# Mutating a minibinder against ribosomal protein uL30

The target, large ribosomal subunit protein uL30 from Sulfurisphaera tokodaii: MTRLLGIIRIRGYAGTPWYIQDTLKMLRLPRRFNAMVYEDSSSIRGMLKIAEPYITWGELNEEGLKLLLTRLHTKIGNLKITDDILKSQLKIESYNLFVKKIMDGEIKLHKLDDYFKLPIRLHPPSGGFKGKINRPFSVKGEFGYRGEKINELIKRMV

The starting binder, 82 residues long: SKKKKEAAAKEEQILGLLFQLFDADRKGKLKAEDTLKVERIVQLMAEIKEIMKDEEDDFADMFLRLAGRLARKLARRIAAAQ

A model of the two together, with the target as the first chain:
Amino acid sequence: MTRLLGIIRIRGYAGTPWYIQDTLKMLRLPRRFNAMVYEDSSSIRGMLKIAEPYITWGELNEEGLKLLLTRLHTKIGNLKITDDILKSQLKIESYNLFVKKIMDGEIKLHKLDDYFKLPIRLHPPSGGFKGKINRPFSVKGEFGYRGEKINELIKRMV
Amino acid sequence: SKKKKEAAAKEEQILGLLFQLFDADRKGKLKAEDTLKVERIVQLMAEIKEIMKDEEDDFADMFLRLAGRLARKLARRIAAAQ
């Protein structure tokens, strides 16, 4: 079915090569600790490979999505998501239905920028990063693919 | 599926060509002959579009944008050399 990727920018320092900067802009990750949700595709994976030293990503589960949504705010008014906002603006009965529709791919979160502020802004991880941000996650660093462990990182950044 | 596997293989070729071009650009070694790599990327993207024509891919155009920027850099270098 649809697989969602949670993508977080973890480096924001100047000196980024132009092609990485362009890729990060296309992914809507202009600043450190910005997060986006995209459906898994070979094209998105290609973009992630180009920007890999500056981001971390993995398969988003329902709990991780819910955590990200606690940081999502309306474009007008800067309000957190409520059932009332979902009903009035998106004609969605409840928060749980909204989550299910995103997980199923029926709703594409990145296409809702008329309603919500994107990207999502996260806090730095509580307890700090456990590895070096200039090394891949696969060798005990922080950047790149981390699989479902992206959900554990999100929990520390909301 | 077989279509997604075929498209992914072509995207891997695109990434390889892009990284060759990025490396050459970073080293100041882009040459007029590198337009063939840009043309190959465009050809591969057209092939992917044909394979995946009934699927929307929000990020397919991003590869073309990167290739287009490299193409413009190449054109400027060729013009400056004349």

The site on the target ran from Trp18, Tyr19, Asp22 and Met26, across a helical stretch from Ser42 to Ile50, to Tyr38, Glu39 and His110. The binder faced it with helices 1 and 3.

All structures and binding outcomes here came from computational prediction, and none was measured. Each mutant was compared with its parent, the best design up to that point.

## 1. Leu15 to Ala, Phe22 to Val, Met62 to Ile

Leu15 lay against target Gly46 and Ile50, Phe22 against target Trp18, Tyr19 and Ile50, and Met62 against target Met26 and Met47. Predicted binding was essentially unchanged, and the parent was kept. Ala15 lost contact, Val22 reached only target Tyr19, and Ile62 retained both partners. New contacts, including a hydrogen bond from binder Arg26 to target Tyr19, may have offset the lost packing.

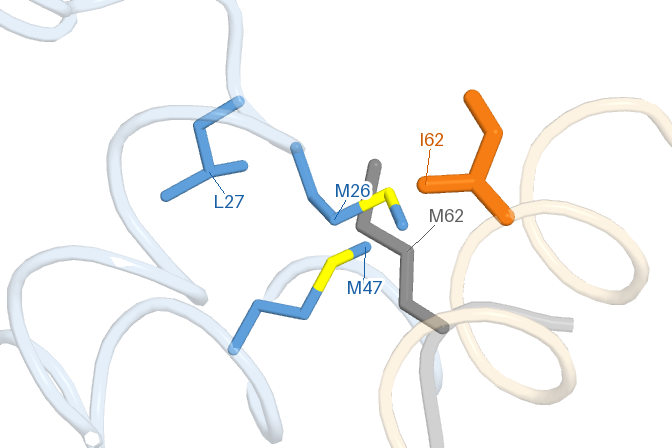
Met62 to Ile near target Met26, Leu27 and Met47, with the old side chain gray, the new one orange and target residues blue. These views use one predicted model apiece and draw its polar contacts as dashes; a bond that most other predictions lack is treated as absent in the text.

## 2. Phe22 to Glu, Phe63 to His

Phe22 touched target Trp18, Tyr19 and Ile50, while Phe63, on helix 3, covered target Ser43, Gly46 and Met47. The mutant was far superior by the score and became the parent. Glu22 kept only target Tyr19 and His63 only target Ser43, while binder Phe59 gained target Glu39. These contacts did not readily explain so large a gain.

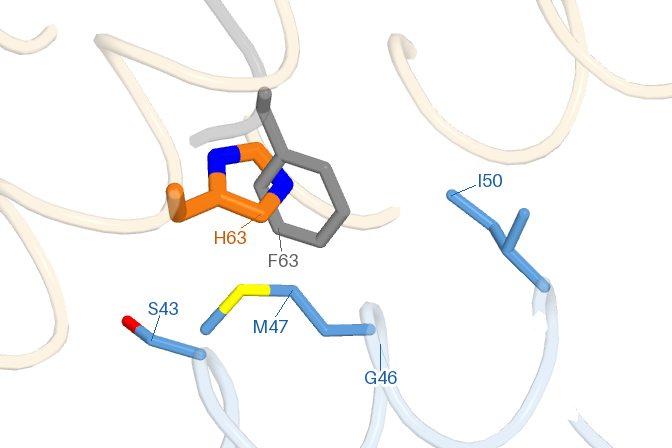
Phe63 to His beside target Ser43, Gly46, Met47 and Ile50.

## 3. Ala60 to His, Met62 to Trp

On helix 3, Ala60 grazed target Ser43, and Met62 nestled among target Met26, Leu27, Tyr38 and Met47. Predicted binding was greatly reduced. The binder could not be placed reliably, perhaps because the two rings crowded the interface.

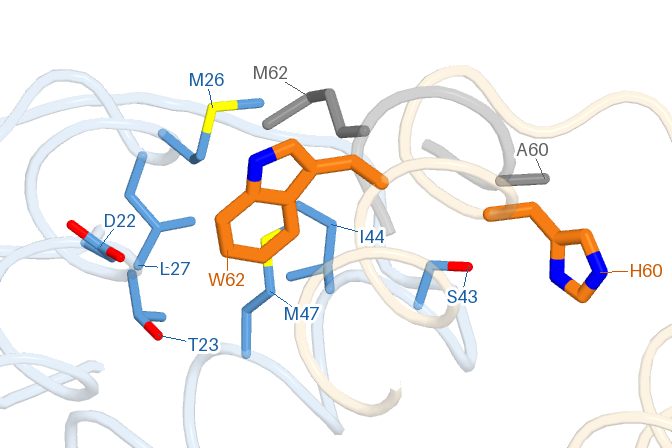
Met62 to Trp and Ala60 to His with target Asp22, Thr23, Met26, Leu27, Ser43, Ile44 and Met47.

## 4. Ala60 to Tyr, Arg77 to Phe

Ala60 just reached target Ser43, and Arg77, late in helix 3, rested on target Trp18. The pair was expected to hurt badly. No trustworthy complex emerged, so crowding by tyrosine and loss of a cation beside the tryptophan ring both remained possible causes.

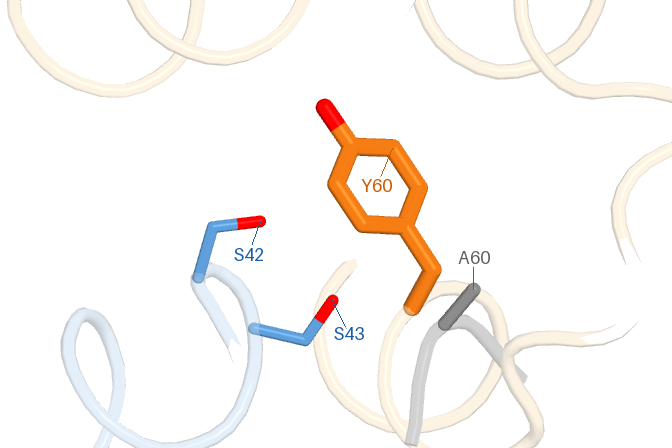
Ala60 to Tyr near target Ser42 and Ser43.

## 5. Asp25 to Leu, Leu70 to Ile

Asp25, on helix 1, hydrogen-bonded to target Trp18, and Leu70, on helix 3, touched target Trp18, Tyr19 and Asp22. By the score, this mutant was far inferior. Its placement was uncertain, but a leucine side chain cannot form that hydrogen bond, and isoleucine's branch near the backbone may have fitted poorly.

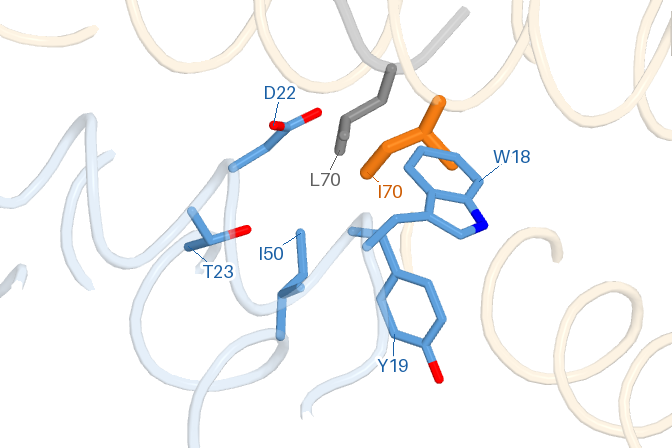
Leu70 to Ile among target Trp18, Tyr19, Asp22, Thr23 and Ile50.

## 6. Glu56 to Gly, Arg69 to Ala

Loop residue Glu56 had no lasting contact in this parent, whereas Arg69, on helix 3, lay against target Asp22. Predicted binding was sharply reduced. Neither replacement engaged the target, and binder Asp58 lost its hydrogen bond to target His110. Removing a positive charge beside an aspartate was a plausible cost, as was a looser loop.

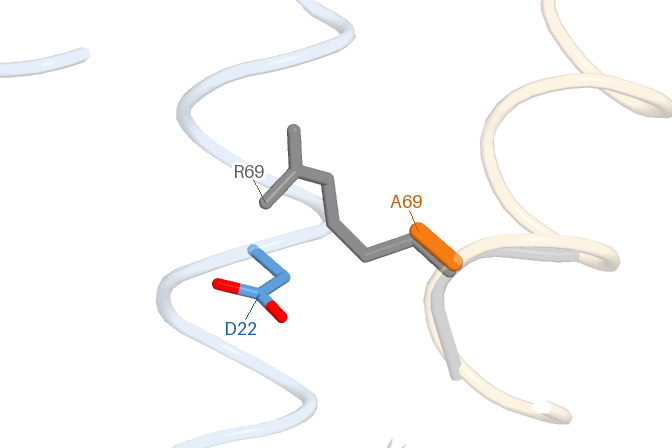
Arg69 to Ala opposite target Asp22.

## 7. Met62 to Phe, Arg69 to Tyr

Met62 occupied the hydrophobic patch around target Met26 and Met47, and Arg69 met target Asp22. The result was far inferior by the score, with no dependable binding geometry. Rigid rings may have been poor substitutes for two flexible chains, one of them charged.

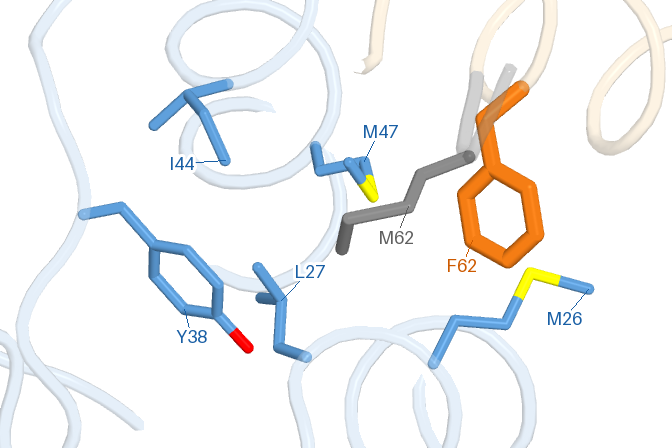
Met62 to Phe with target Met26, Leu27, Tyr38, Ile44 and Met47.

## 8. Glu56 to Asp, Phe59 to Gln

Glu56 lacked a regular partner, while Phe59, early in helix 3, touched target Tyr38, Glu39, Ile44 and His110. These mutations were expected to hurt severely. The predicted arrangement was too uncertain to supply contacts or to implicate either mutation.

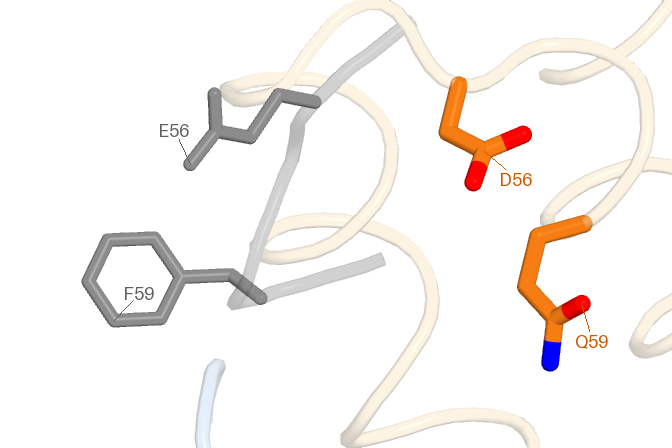
Phe59 to Gln and Glu56 to Asp, with the old binder overlaid on the new pose and no target residue near enough to draw.

## 9. Ala8 to Ser, Arg69 to Glu

Ala8, on helix 1, brushed target Ser42, and Arg69 contacted target Asp22. Predicted binding was reduced. Ser8 hydrogen-bonded to target Ser42, but Glu69 placed a negative charge beside target Asp22, and repulsion probably outweighed the new bond.

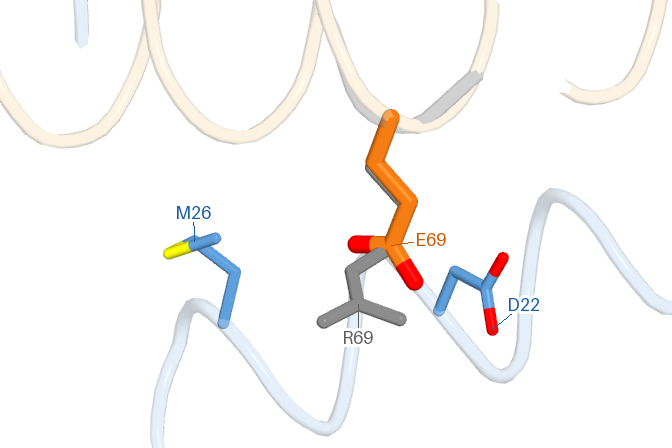
Arg69 to Glu near target Asp22 and Met26.

## 10. Ala8 to Tyr, Glu12 to Asp, Arg69 to Tyr

Ala8 and Glu12 made glancing contact with target Ser42 and Lys49, respectively, and Arg69 leaned on target Asp22. The score rated this mutant far inferior, and its docking was unresolved. Losing the cation at 69 may again have contributed.

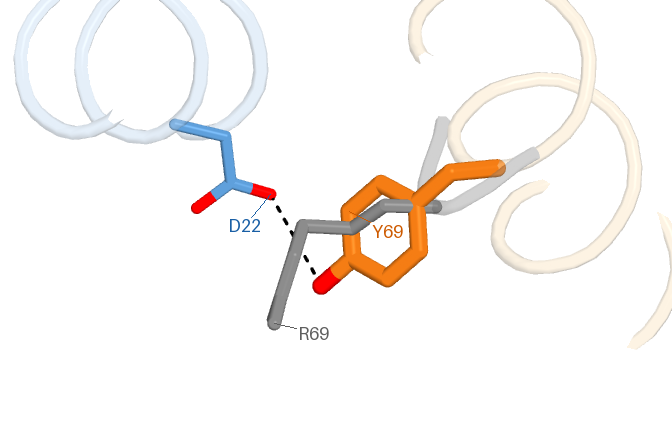
Arg69 to Tyr with target Asp22.

## 11. Ala8 to Thr, Arg69 to Lys

Ala8 skimmed target Ser42, and Arg69 adjoined target Asp22. Predicted binding was about the same, so the parent stayed. Thr8 hydrogen-bonded to target Ser42, and Lys69 formed a salt bridge with target Asp22, although near the like-charged target Lys25. Set beside the Ala, Tyr and Glu variants, this suggested that positive charge mattered at 69.

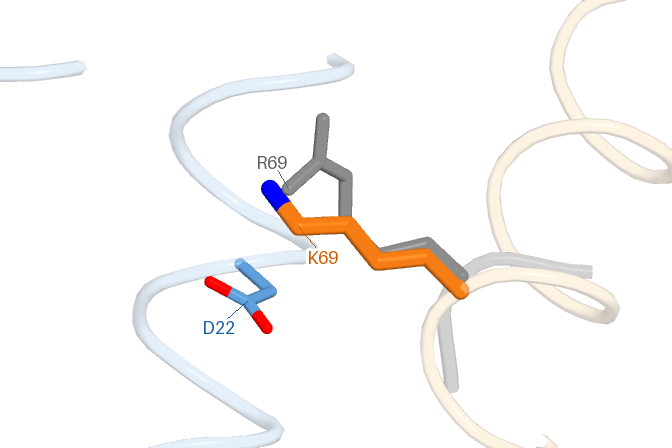
Arg69 to Lys beside target Asp22.

## 12. Glu22 to Phe, Ala60 to Leu

Glu22 rested on target Tyr19, and Ala60 scarcely met target Ser43. Predicted binding was improved, and both mutations were carried forward. The restored Phe22 reached target Tyr19 and Ile50, while Leu60 remained marginal at target Ser43. Added hydrophobic packing probably helped, which hinted that His63 had driven the gain in mutant 2, though no mutation was tested alone.

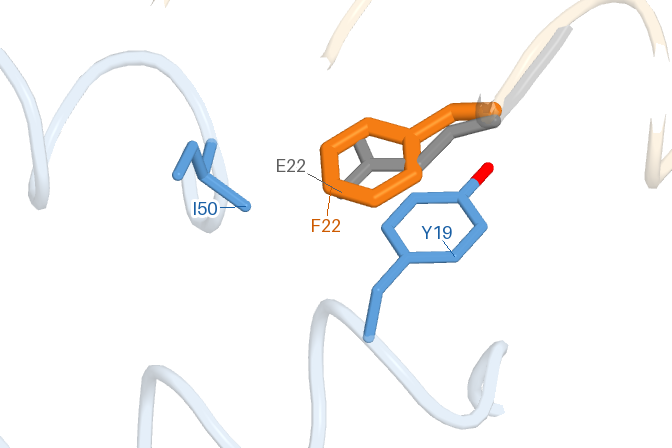
Glu22 to Phe with target Tyr19 and Ile50.

## 13. Glu11 to Leu, Leu15 to Tyr

On helix 1, Glu11 hydrogen-bonded to target Ser42 and Ser43, and Leu15 covered target Gly46, Lys49 and Ile50. This pair was expected to hurt greatly. Leu11 touched target Ser43 without either bond. Tyr15 hydrogen-bonded to the backbone of target Ser43 and Gly46, but neither it nor binder Phe22 reached target Ile50. The new bonds apparently could not repay those losses.

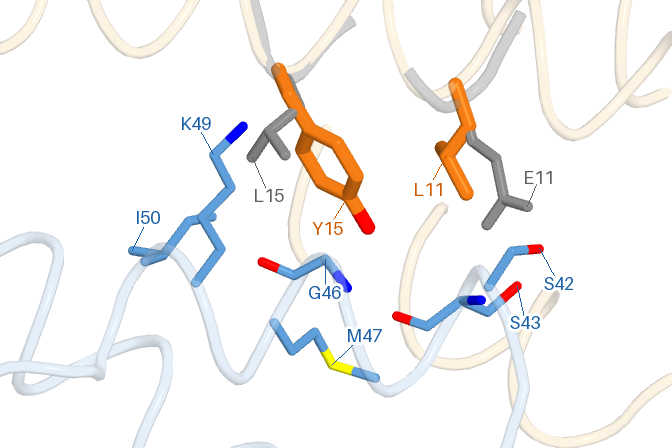
Leu15 to Tyr and Glu11 to Leu along target Ser42, Ser43, Gly46, Met47, Lys49 and Ile50.

## 14. Met62 to Trp, His63 to Gln

Met62 sat among target Met26, Leu27, Tyr38 and Met47, with His63 against target Ser43 and Met47. The mutant was inferior by the score. Trp62 exchanged target Leu27 for His110, and Gln63 hydrogen-bonded to the backbone of target Ser43 but left Met47. As in mutants 3 and 7, a ring at 62 may have fitted the patch less well.

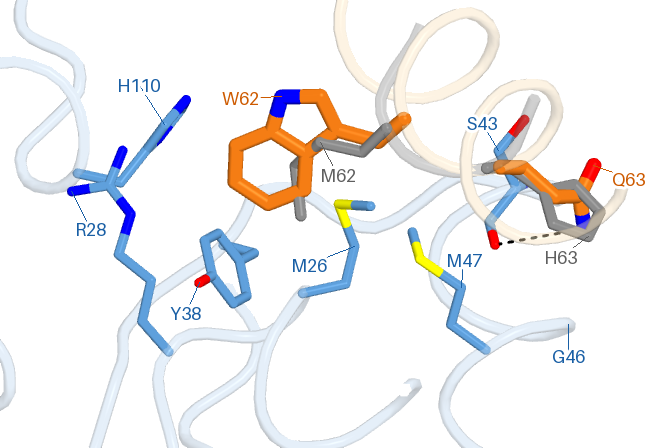
Met62 to Trp and His63 to Gln with target Met26, Arg28, Tyr38, Ser43, Gly46, Met47 and His110.

## 15. Leu66 to Asn, Leu74 to Trp

On helix 3, Leu66 contacted target Asp22, Thr23, Met26 and Met47, and Leu74 touched target Trp18. Together the mutations reduced predicted binding. Asn66 hydrogen-bonded to target Thr23 but lost Asp22 and Met47, while Trp74 spanned target Trp18 and Tyr19. Burying a polar amide beside methionines possibly cost more than the larger ring returned.

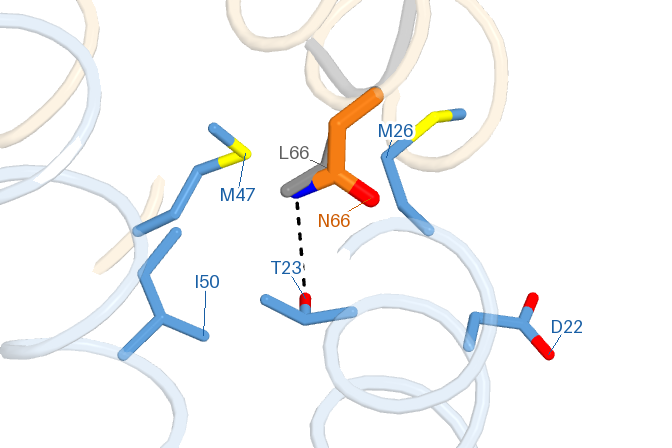
Leu66 to Asn among target Asp22, Thr23, Met26, Met47 and Ile50.

## 16. Gln20 to Pro, Asp23 to Glu, Phe59 to Gln

Gln20 and Asp23, on helix 1, had no persistent target contacts, whereas Phe59 lay against target Tyr38, Glu39, Ile44 and His110. Slightly superior by the score, this mutant became the parent. Pro20 and Glu23 stayed off the target. Gln59 kept the ring's partners and added hydrogen bonds to target Ser41 and the Glu39 backbone. These may have helped, but Gln59 also appeared in mutant 8, so any benefit seemed to depend on the surrounding sequence.

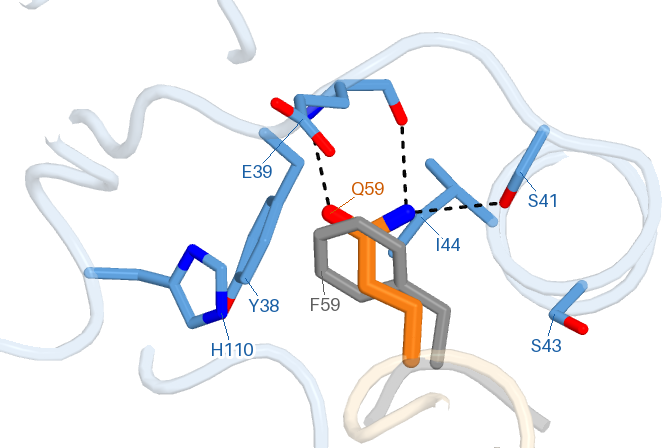
Phe59 to Gln with target Tyr38, Glu39, Ser41, Ser43, Ile44 and His110.

## 17. Leu17 to Gly, His63 to Phe, Arg65 to Glu

Leu17, on helix 1, had no stable target partner, His63 touched target Ser43 and Met47, and Arg65 lay on target Met26. Predicted binding was effectively unchanged, and the parent was retained. All three positions kept their contact patterns. That Phe63 could return without evident cost weakened the case for histidine being essential.

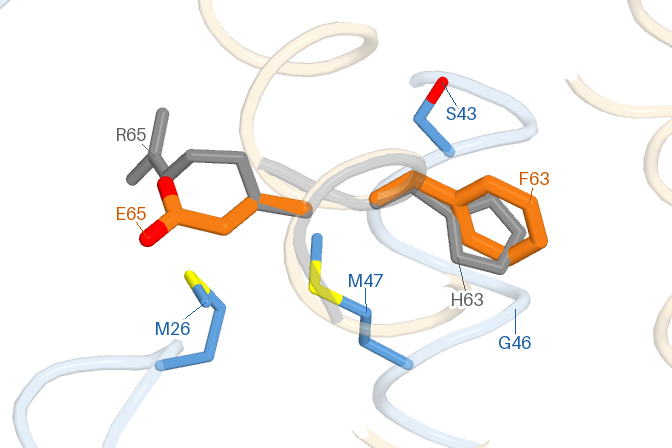
His63 to Phe and Arg65 to Glu near target Met26, Ser43, Gly46 and Met47.

## 18. Phe19 to Glu, Arg77 to Phe

Phe19, on helix 1, covered target Lys49 and Ile50, and Arg77 met target Trp18. The mutant was comparable by the score and was not adopted. Glu19 only grazed target Lys49, which lost its salt bridge to binder Glu12, and it was unclear why this cost so little. Phe77 still touched target Trp18, making Tyr60 the likelier problem in mutant 4.

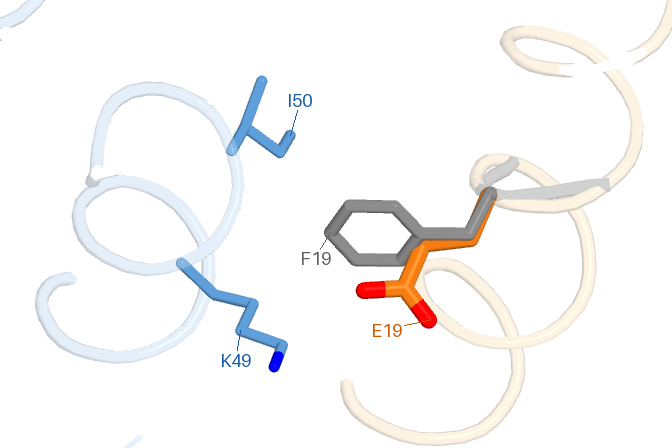
Phe19 to Glu beside target Lys49 and Ile50.

## The final design and what the target wanted

The best design overall was mutant 16: SKKKKEAAAKEEQILGLLFPLFEADRKGKLKAEDTLKVERIVQLMAEIKEIMKDEEDDQLDMHLRLAGRLARKLARRIAAAQ

It differed from the start by Gln20 to Pro, Asp23 to Glu, Phe59 to Gln, Ala60 to Leu and Phe63 to His. It was far superior to the start by the score, and its interface was predicted with confidence.

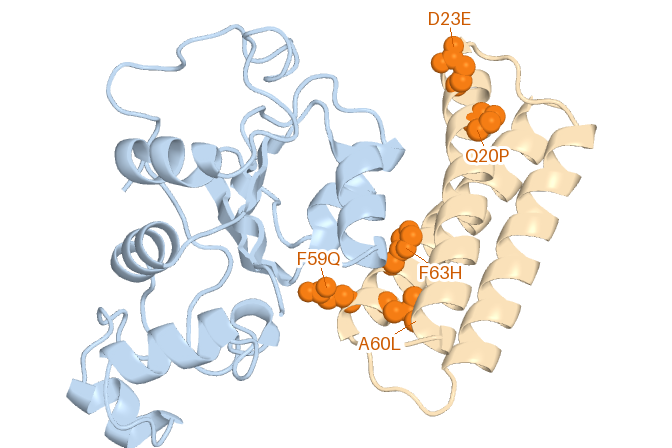
The final complex, with the target pale blue, the binder pale orange and side chains that differ from the start as orange spheres.

Because mutations always came in groups, the preferences of single positions remained inferences. On binder helix 1, the predictions favored hydrogen-bonding Glu11 at target Ser42 and Ser43, hydrophobic Leu15 and Phe22 near target Ile50, and Asp25 bonded to target Trp18.

On helix 3, they favored a nonaromatic hydrophobic residue at 62 and leucine at 66 against target Met26 and Met47, a cation at 69 facing target Asp22, and Leu70 against target Trp18 and Tyr19. Position 59 accepted phenylalanine or, in the later sequence, glutamine beside target Tyr38, while 63 accepted histidine or phenylalanine.

The predictions argued against rings at 60 or 62, a neutral or acidic residue at 69, a polar residue at 66, and the pairings of Leu11 with Tyr15 and Leu25 with Ile70.